Plasmid-related protein (Gammaproteobacteria): antibody Fv mutants

Target, plasmid-related protein from Gammaproteobacteria: MSDEDFSPEKISLNTFQQSPLTALEDNSTLLVCDDNKTPLFYCLSKEDYDALIERVMDAELAAIVLERRQNKLDELNLD

Starting antibody Fv, with each chain numbered sequentially from its first residue: VH: QVQLQESGAEVMKPGASVKISCKATGYNFTSRKIEWVKQRPGHGLEWIGEIRPRRGSTYYNEKFKGKATFTADTSSNTAYMQLSSLTSEDSAVYYCARGHNDMDYWGQGTTLTVSS VL: DIELTQSPATLSVTPGDSVSLSCRASQSVGDWLHWYQQKSHESPRLLIKYADERLSGIPSRFSGSGSGTDFTLSINSVETEDFGMYFCQQRYDRLLTFGGGTKLEIK

Structure prediction before any mutation:
Amino acid sequence: MSDEDFSPEKISLNTFQQSPLTALEDNSTLLVCDDNKTPLFYCLSKEDYDALIERVMDAELAAIVLERRQNKLDELNLD
Amino acid sequence: QVQLQESGAEVMKPGASVKISCKATGYNFTSRKIEWVKQRPGHGLEWIGEIRPRRGSTYYNEKFKGKATFTADTSSNTAYMQLSSLTSEDSAVYYCARGHNDMDYWGQGTTLTVSS
Amino acid sequence: DIELTQSPATLSVTPGDSVSLSCRASQSVGDWLHWYQQKSHESPRLLIKYADERLSGIPSRFSGSGSGTDFTLSINSVETEDFGMYFCQQRYDRLLTFGGGTKLEIK
Repeated sequence: MSDEDFSPEKISLNTFQQSPLTALEDNSTLLVCDDNKTPLFYCLSKEDYDALIERVMDAELAAIVLERRQNKLDELNLD
Repeated sequence: QVQLQESGAEVMKPGASVKISCKATGYNFTSRKIEWVKQRPGHGLEWIGEIRPRRGSTYYNEKFKGKATFTADTSSNTAYMQLSSLTSEDSAVYYCARGHNDMDYWGQGTTLTVSS
Repeated sequence: DIELTQSPATLSVTPGDSVSLSCRASQSVGDWLHWYQQKSHESPRLLIKYADERLSGIPSRFSGSGSGTDFTLSINSVETEDFGMYFCQQRYDRLLTFGGGTKLEIK
């Protein structure tokens, strides 16, 4: 599986401006570029942004839980 | 390896409808759009439009609105194009292509012949 | 609609010759111009994206140049496998369009 399968679709600002809602689809990210392909901004749907933020928050919580489990296991390894 | 396999050649009468299939393998079907292209001798390549399979959203070249209709079946990883009210002007080779930033993989083409 | 005009319509050459194929857009498309090759009885194949970015696996004898309205595909030392049709395509506008093509044929 190549990394190209997960890279955002690049579109020109001209294309994006003509139909921004139809340019997007859930679970996709656009990289909007100028005439010379210079990246300007990423565009996500609200739903994709919310899901991304939720996954980030879940990963941070999981890391805290794993750290706390390891600390408790270390304490139980008494001499 | 990405592959797009189109349905076989069709011979149709004027006024009929035809549905061309494009089965995708070797990648996540819903991660990329499918674009459709018409090729007639002497007329080059014409972009018909695109479908994004996840939600079935479509965008059509205005010349083909009312002529072409795109659908996709995510359970079979297959995109479809239906052409209605066929005339001799619809005789052509039709390609599906995987889209993203460009058309990087193409089907083998479906030859449609419309004759009385 | 953005019209792409390719010239010449036909190039007749001997293997080993170097050639340039022209694509001109009716309005600026920036760098949003791609080149495709189509050999006889085959589907089109993407060669060059964004005017000058050769795809992996495409021989280095192919190169693209240009920006805005004037674009060139160059083939340095044509090989027998290079004969066929060449199309430019713009992806600057929501409506994608192709040029009419240049046929590269053996003299």

All structures and binding changes below were computed; none was measured.

1. The first mutant carried one edit, light serine 56 to threonine, in CDR-L2. Ser56 made no steady contact with the target. Predicted binding was essentially unchanged, and the template stayed as it was. Thr56 made no steady contact either. Exchanging one small polar side chain for another away from the target probably left little to gain or lose.

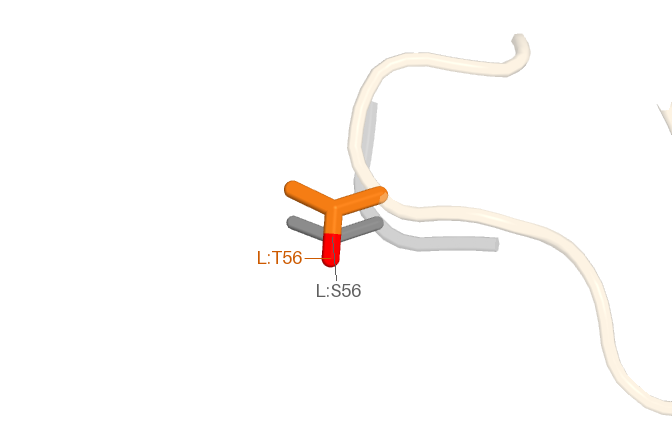
Light serine 56 (gray) changed to threonine (orange); target residues are colored blue in these close-ups, but none lies near enough to be drawn here. The close-ups each come from a single predicted structure, whose polar contacts are dashed; the description keeps to bonds found in a majority of the models.

2. This mutant combined heavy serine 31 to asparagine, in CDR-H1, with light glycine 30 to asparagine, in CDR-L1. Heavy Ser31 had no steady target contact, and light Gly30 only just reached the target's Asp35. The mutant was predicted to bind far worse, and neither edit was kept. The model did not place either asparagine reliably, so the new contacts cannot be read. One possibility is that a side chain at light 30, where glycine has none, was hard to accommodate, but the two edits were not separated.

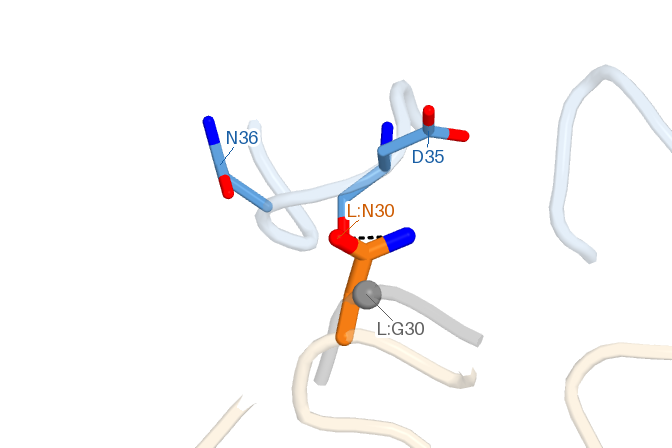
Light glycine 30 changed to asparagine, with the target's Asp35 and Asn36.

3. Two neighboring edits in CDR-L1 came next: light glycine 30 to aspartate and light aspartate 31 to glutamate. Gly30 again only grazed the target's Asp35. Asp31 shared a backbone-to-backbone hydrogen bond with Asp35 and packed against the target's Asn36 and Lys37. Predicted binding was far weaker, and the template did not change. Here too the placement of both new residues was unreliable. Asp30 would have added bulk and a negative charge near the acidic Asp35, a plausible problem, though this mutant alone could not say which edit did the harm.

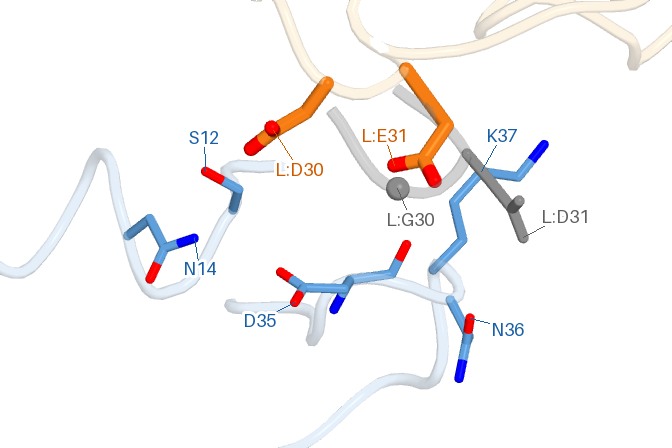
Light glycine 30 changed to aspartate and light aspartate 31 to glutamate, with the target's Ser12, Asn14, Asp35, Asn36 and Lys37.

4. Heavy asparagine 28 to threonine was a single edit in CDR-H1, at a residue with no steady target contact. The mutant was predicted to bind about as well as the template, which was retained. Thr28 just brushed the target's Met1, probably too slight a contact to matter.

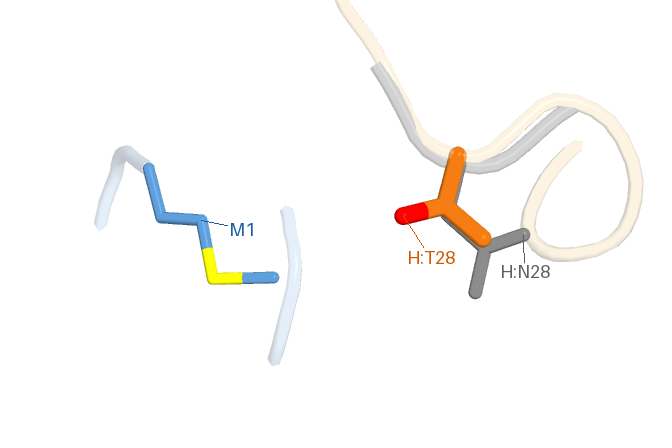
Heavy asparagine 28 changed to threonine, with the target's Met1.

5. Heavy proline 53 to alanine altered CDR-H2 at another position without a steady target contact. There was no real difference in predicted binding, so proline stayed. Ala53 made no steady contact either, which fits the flat result.

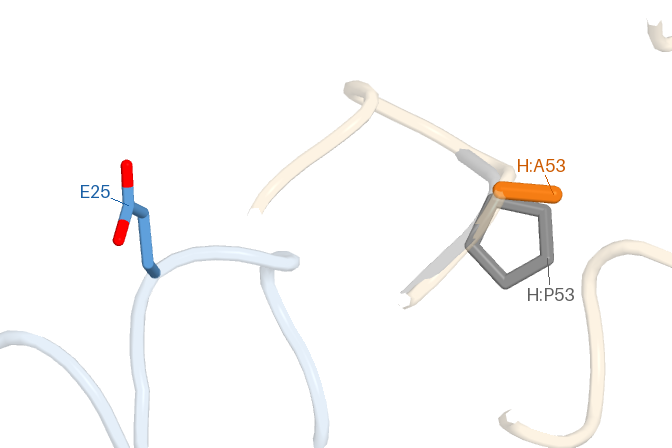
Heavy proline 53 changed to alanine, with the target's Glu25.

6. Light aspartate 31 to serine returned to CDR-L1, this time with Gly30 left alone. As before, Asp31 held its backbone-to-backbone hydrogen bond with the target's Asp35 and packed on Asn36 and Lys37. Predicted binding barely moved, and the template kept its aspartate. Ser31 retained the backbone bond and the packing on Asn36 but lost the packing on Lys37. The backbone bond does not need a particular side chain, which may be why the smaller residue was tolerated.

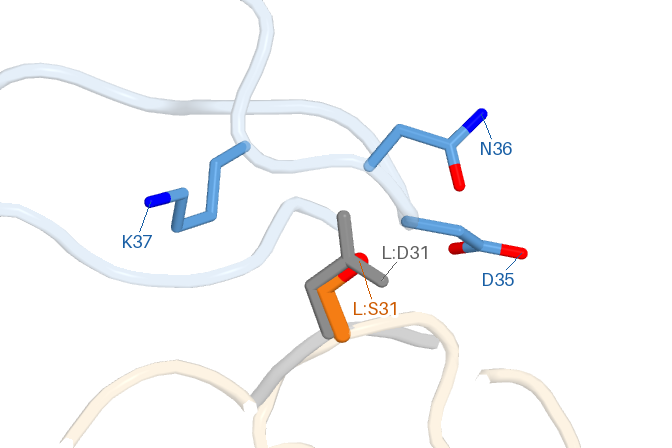
Light aspartate 31 changed to serine, with the target's Asp35, Asn36 and Lys37.

7. Both edits in this mutant lay in CDR-L3: light aspartate 93 to asparagine and light arginine 94 to lysine. Asp93 hydrogen-bonded to the target's Gln18. Arg94 packed on the target's Thr15 and Gln18, and its backbone also bonded to Gln18. The mutant was predicted to bind worse, and the template stood. Asn93 bonded to the target's Asn14 instead, while Lys94 made only faint contact with Thr15, Gln18 and Thr22. In the heavy chain, His100 and Asn101 each lost a hydrogen bond to the target's backbone. Lysine's smaller charged group may cover this polar surface less well than arginine's, but the share of each edit is unknown.

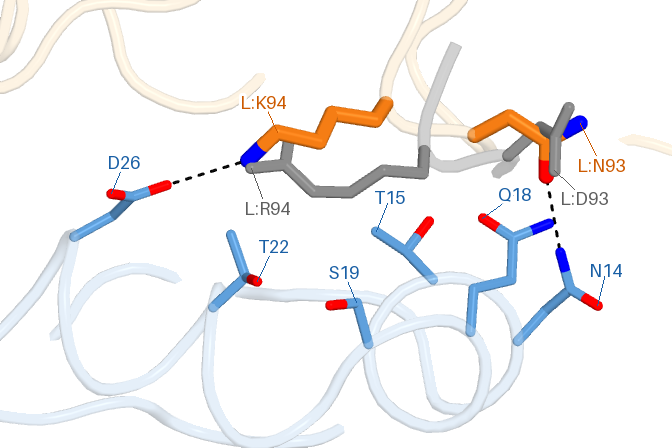
Light aspartate 93 changed to asparagine and light arginine 94 to lysine, with the target's Asn14, Thr15, Gln18, Ser19, Thr22 and Asp26.

8. Heavy isoleucine 34 to methionine, in CDR-H1, was paired with light aspartate 31 to glutamate. Ile34 had no steady target contact; Asp31 had the contacts described above. Predicted binding held level, and neither edit was carried forward. Met34 stayed clear of the target, and Glu31 reproduced all of Asp31's contacts, as might be expected when one acid replaces another. This result shifts suspicion for the third mutant's poor showing toward aspartate at light 30, although methionine 34 could have masked a cost.

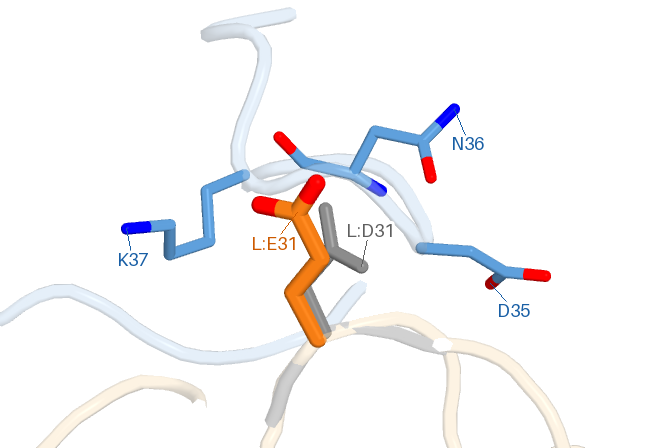
Light aspartate 31 changed to glutamate, with the target's Asp35, Asn36 and Lys37.

9. Heavy aspartate 104 to glutamate, in CDR-H3, was joined by light tyrosine 50 to leucine, in CDR-L2. Asp104 had no steady target contact, while Tyr50 packed on the target's Lys37. The mutant was predicted to bind better, and both edits entered the template. Leu50 still packed on Lys37, and its backbone gained a hydrogen bond to the same residue. Heavy Arg32 also gained a hydrogen bond to the backbone of the target's Ser7. Glu104, however, came close to the target's Glu4, a like charge that does not account for a gain. The contacts around Leu50 may have helped, but the edits were never tested apart.

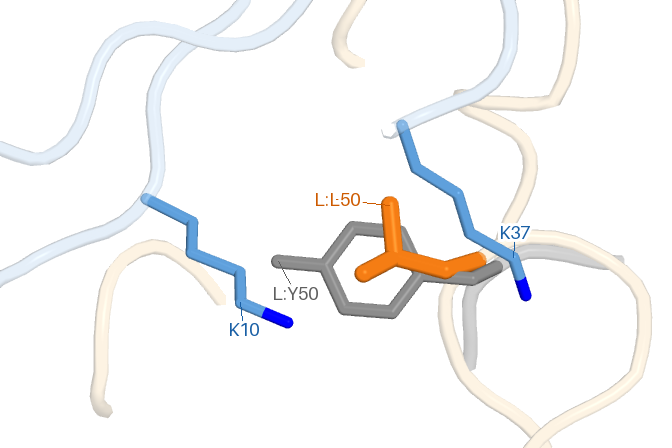
Light tyrosine 50 changed to leucine, with the target's Lys10 and Lys37.

10. Heavy serine 57 to threonine was a lone edit in CDR-H2. Ser57 hydrogen-bonded to the target's Glu25. Predicted binding was stronger again, and Thr57 joined the template. It kept the bond to Glu25, added one from its backbone, and packed on the target's Thr22 and Glu25. Nearby, heavy Arg52 now packed on the target's Leu24, and heavy Thr30 bonded to Asn27. Threonine keeps serine's hydroxyl and adds a methyl group, so the likely benefit was extra packing without loss of the polar contact.

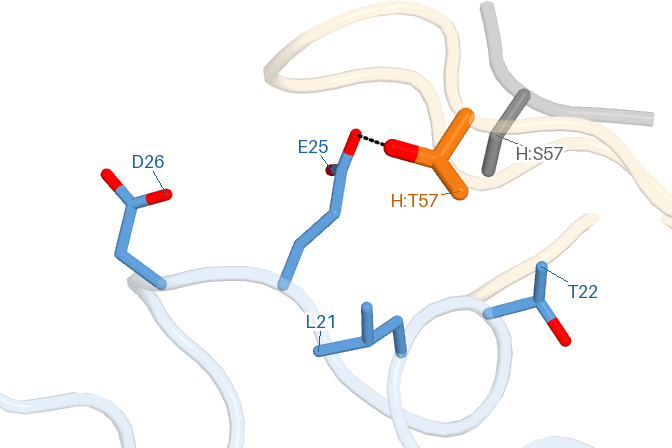
Heavy serine 57 changed to threonine, with the target's Leu21, Thr22, Glu25 and Asp26.

11. Heavy arginine 55 to lysine also fell in CDR-H2. In the template, Arg55 formed salt bridges with the target's Asp26 and Glu47, packed on Glu25, and bonded to Glu25 through its backbone. The mutant was predicted to bind worse, so arginine remained. Lys55 kept only the salt bridge with Glu47. Positive charge alone was apparently not enough; arginine's larger charged group may be better suited to engaging several acids at once.

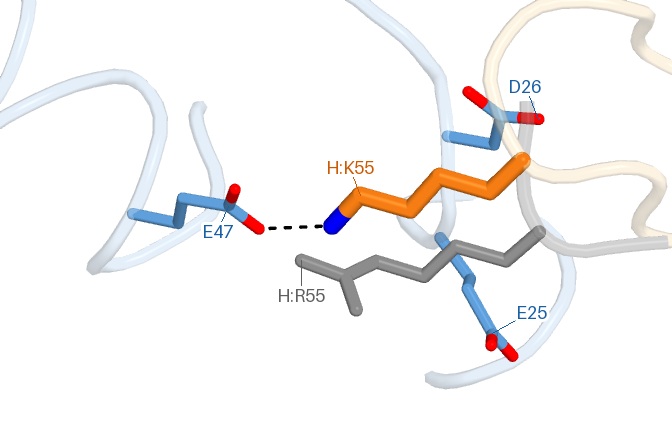
Heavy arginine 55 changed to lysine, with the target's Glu25, Asp26 and Glu47.

12. Heavy tyrosine 105 to leucine, in CDR-H3, accompanied light aspartate 93 to threonine, in CDR-L3. Tyr105 touched the target's Glu4 only lightly, and Asp93 held its hydrogen bond to Gln18. Predicted binding dropped sharply, and the template was unchanged. Leu105 made no steady contact, and Thr93 merely skimmed the target's Asn14, Thr15 and Gln18. The lost bond to Gln18 may have contributed, but the direct contacts do not explain so large a fall, nor show which edit mattered more.

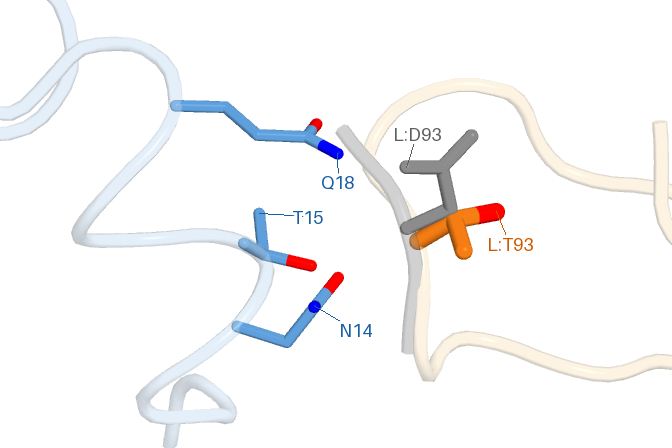
Light aspartate 93 changed to threonine, with the target's Asn14, Thr15 and Gln18.

13. This mutant paired heavy arginine 55 to tyrosine, in CDR-H2, with light aspartate 52 to tyrosine, in CDR-L2. Arg55 had the contacts with Glu25, Asp26 and Glu47 already described, and Asp52 formed a salt bridge with the target's Lys37. The mutant was predicted to bind far worse, and neither tyrosine was kept. Tyr55 packed on Glu25 alone; Tyr52 packed on Lys37 and hydrogen-bonded to it. Both edits gave up charge pairing for a neutral ring, a likely source of the loss, though its division between the two is unknown.

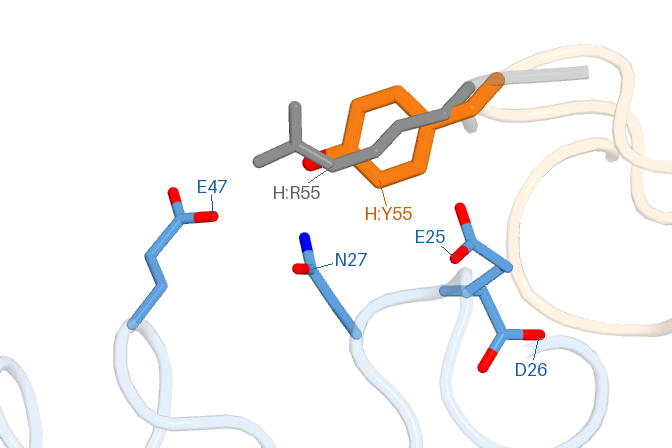
Heavy arginine 55 changed to tyrosine, with the target's Glu25, Asp26, Asn27 and Glu47.

14. Heavy arginine 32 to lysine, in CDR-H1, came with heavy histidine 100 to tyrosine, in CDR-H3. Arg32 hydrogen-bonded to the backbone of the target's Glu4 and Ser7. His100 bonded to the backbone of Glu4 and packed on Glu4 and Ser7. Predicted binding was weaker, and the template held. Lys32 kept only the bond at Glu4, while Tyr100 packed on the target's Ser7, Pro8 and Glu9 without a hydrogen bond. The added aromatic packing probably did not repay the lost polar contacts, but the edits cannot be ranked.

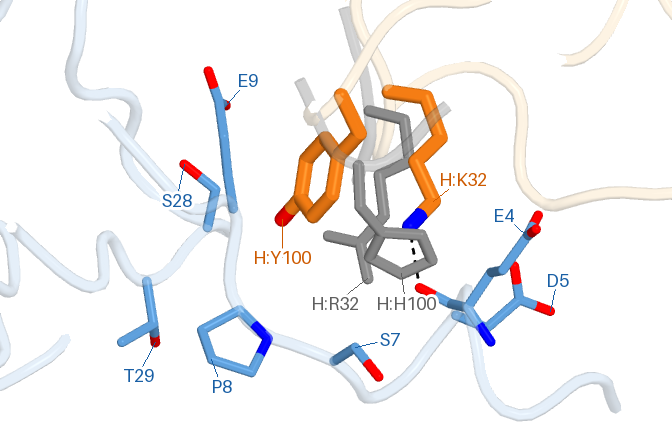
Heavy arginine 32 changed to lysine and heavy histidine 100 to tyrosine, with the target's Glu4, Asp5, Ser7, Pro8, Glu9, Ser28 and Thr29.

15. Heavy arginine 55 to lysine appeared again, now with heavy asparagine 101 to isoleucine in CDR-H3. Arg55 had its usual contacts with the acidic residues. Asn101 packed on the target's Glu9 and hydrogen-bonded to the backbone of Lys10. The mutant was predicted to bind far worse, and the template was kept. Lys55 formed no salt bridge this time, only a backbone hydrogen bond to Asp26, and Ile101 packed on Lys10. Lysine 55 alone had cost less, so isoleucine 101 probably added to the damage; its side chain cannot hydrogen-bond.

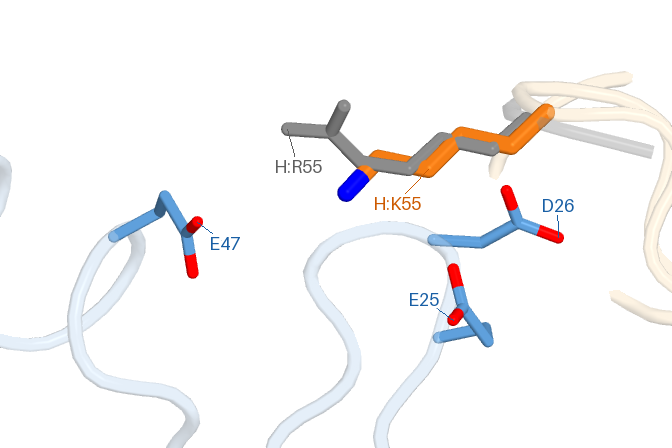
Heavy arginine 55 changed to lysine, with the target's Glu25, Asp26 and Glu47.

The best design overall was therefore the template from the tenth mutant, with heavy Glu104, light Leu50 and heavy Thr57. It was predicted to bind far better than the starting antibody, although its modelled interface carried only moderate confidence.

Final antibody Fv: VH: QVQLQESGAEVMKPGASVKISCKATGYNFTSRKIEWVKQRPGHGLEWIGEIRPRRGTTYYNEKFKGKATFTADTSSNTAYMQLSSLTSEDSAVYYCARGHNDMEYWGQGTTLTVSS VL: DIELTQSPATLSVTPGDSVSLSCRASQSVGDWLHWYQQKSHESPRLLIKLADERLSGIPSRFSGSGSGTDFTLSINSVETEDFGMYFCQQRYDRLLTFGGGTKLEIK

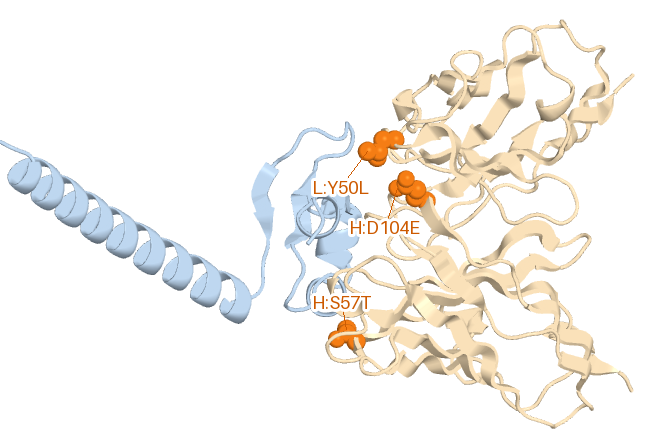
The whole final complex, with the target in pale blue, the antibody in pale orange, and the side chains that differ from the start as orange spheres.

What this target wants from a binder

The predictions favor a heavy chain that meets the target's acidic Glu25, Asp26 and Glu47 with arginine. At heavy 55, lysine alone was worse, and tyrosine was far worse in a pair. Heavy 57 favors threonine, which combines a hydroxyl with a little extra packing surface. Around the target's Glu4 to Lys10, polar side chains that hydrogen-bond to its backbone look valuable: Arg32, His100 and Asn101. The evidence there comes from paired edits, and is clearest against isoleucine at 101.

On the light chain, the target's Lys37 is met by acids at 52 and 53 and by leucine at 50. Leucine's benefit was not separated from that of heavy Glu104, and residue 53 was never varied. Trp32 packs broadly across the target's Lys10, Ile11, Ser12, Cys33 and Asp35, but it too went untested. In CDR-L3, the predictions favor keeping Asp93 and Arg94 near Gln18, again with paired evidence only.

Some positions seem to matter little: heavy 28 and 53 and light 56 accepted their edits without a predicted change, and light 31 tolerated serine. What to avoid is giving up arginine's charge and reach beside the acidic patch, replacing backbone-bonding polar residues with greasy ones, and, more tentatively, putting any side chain at light 30, where both mutants that lost the glycine fared far worse in prediction.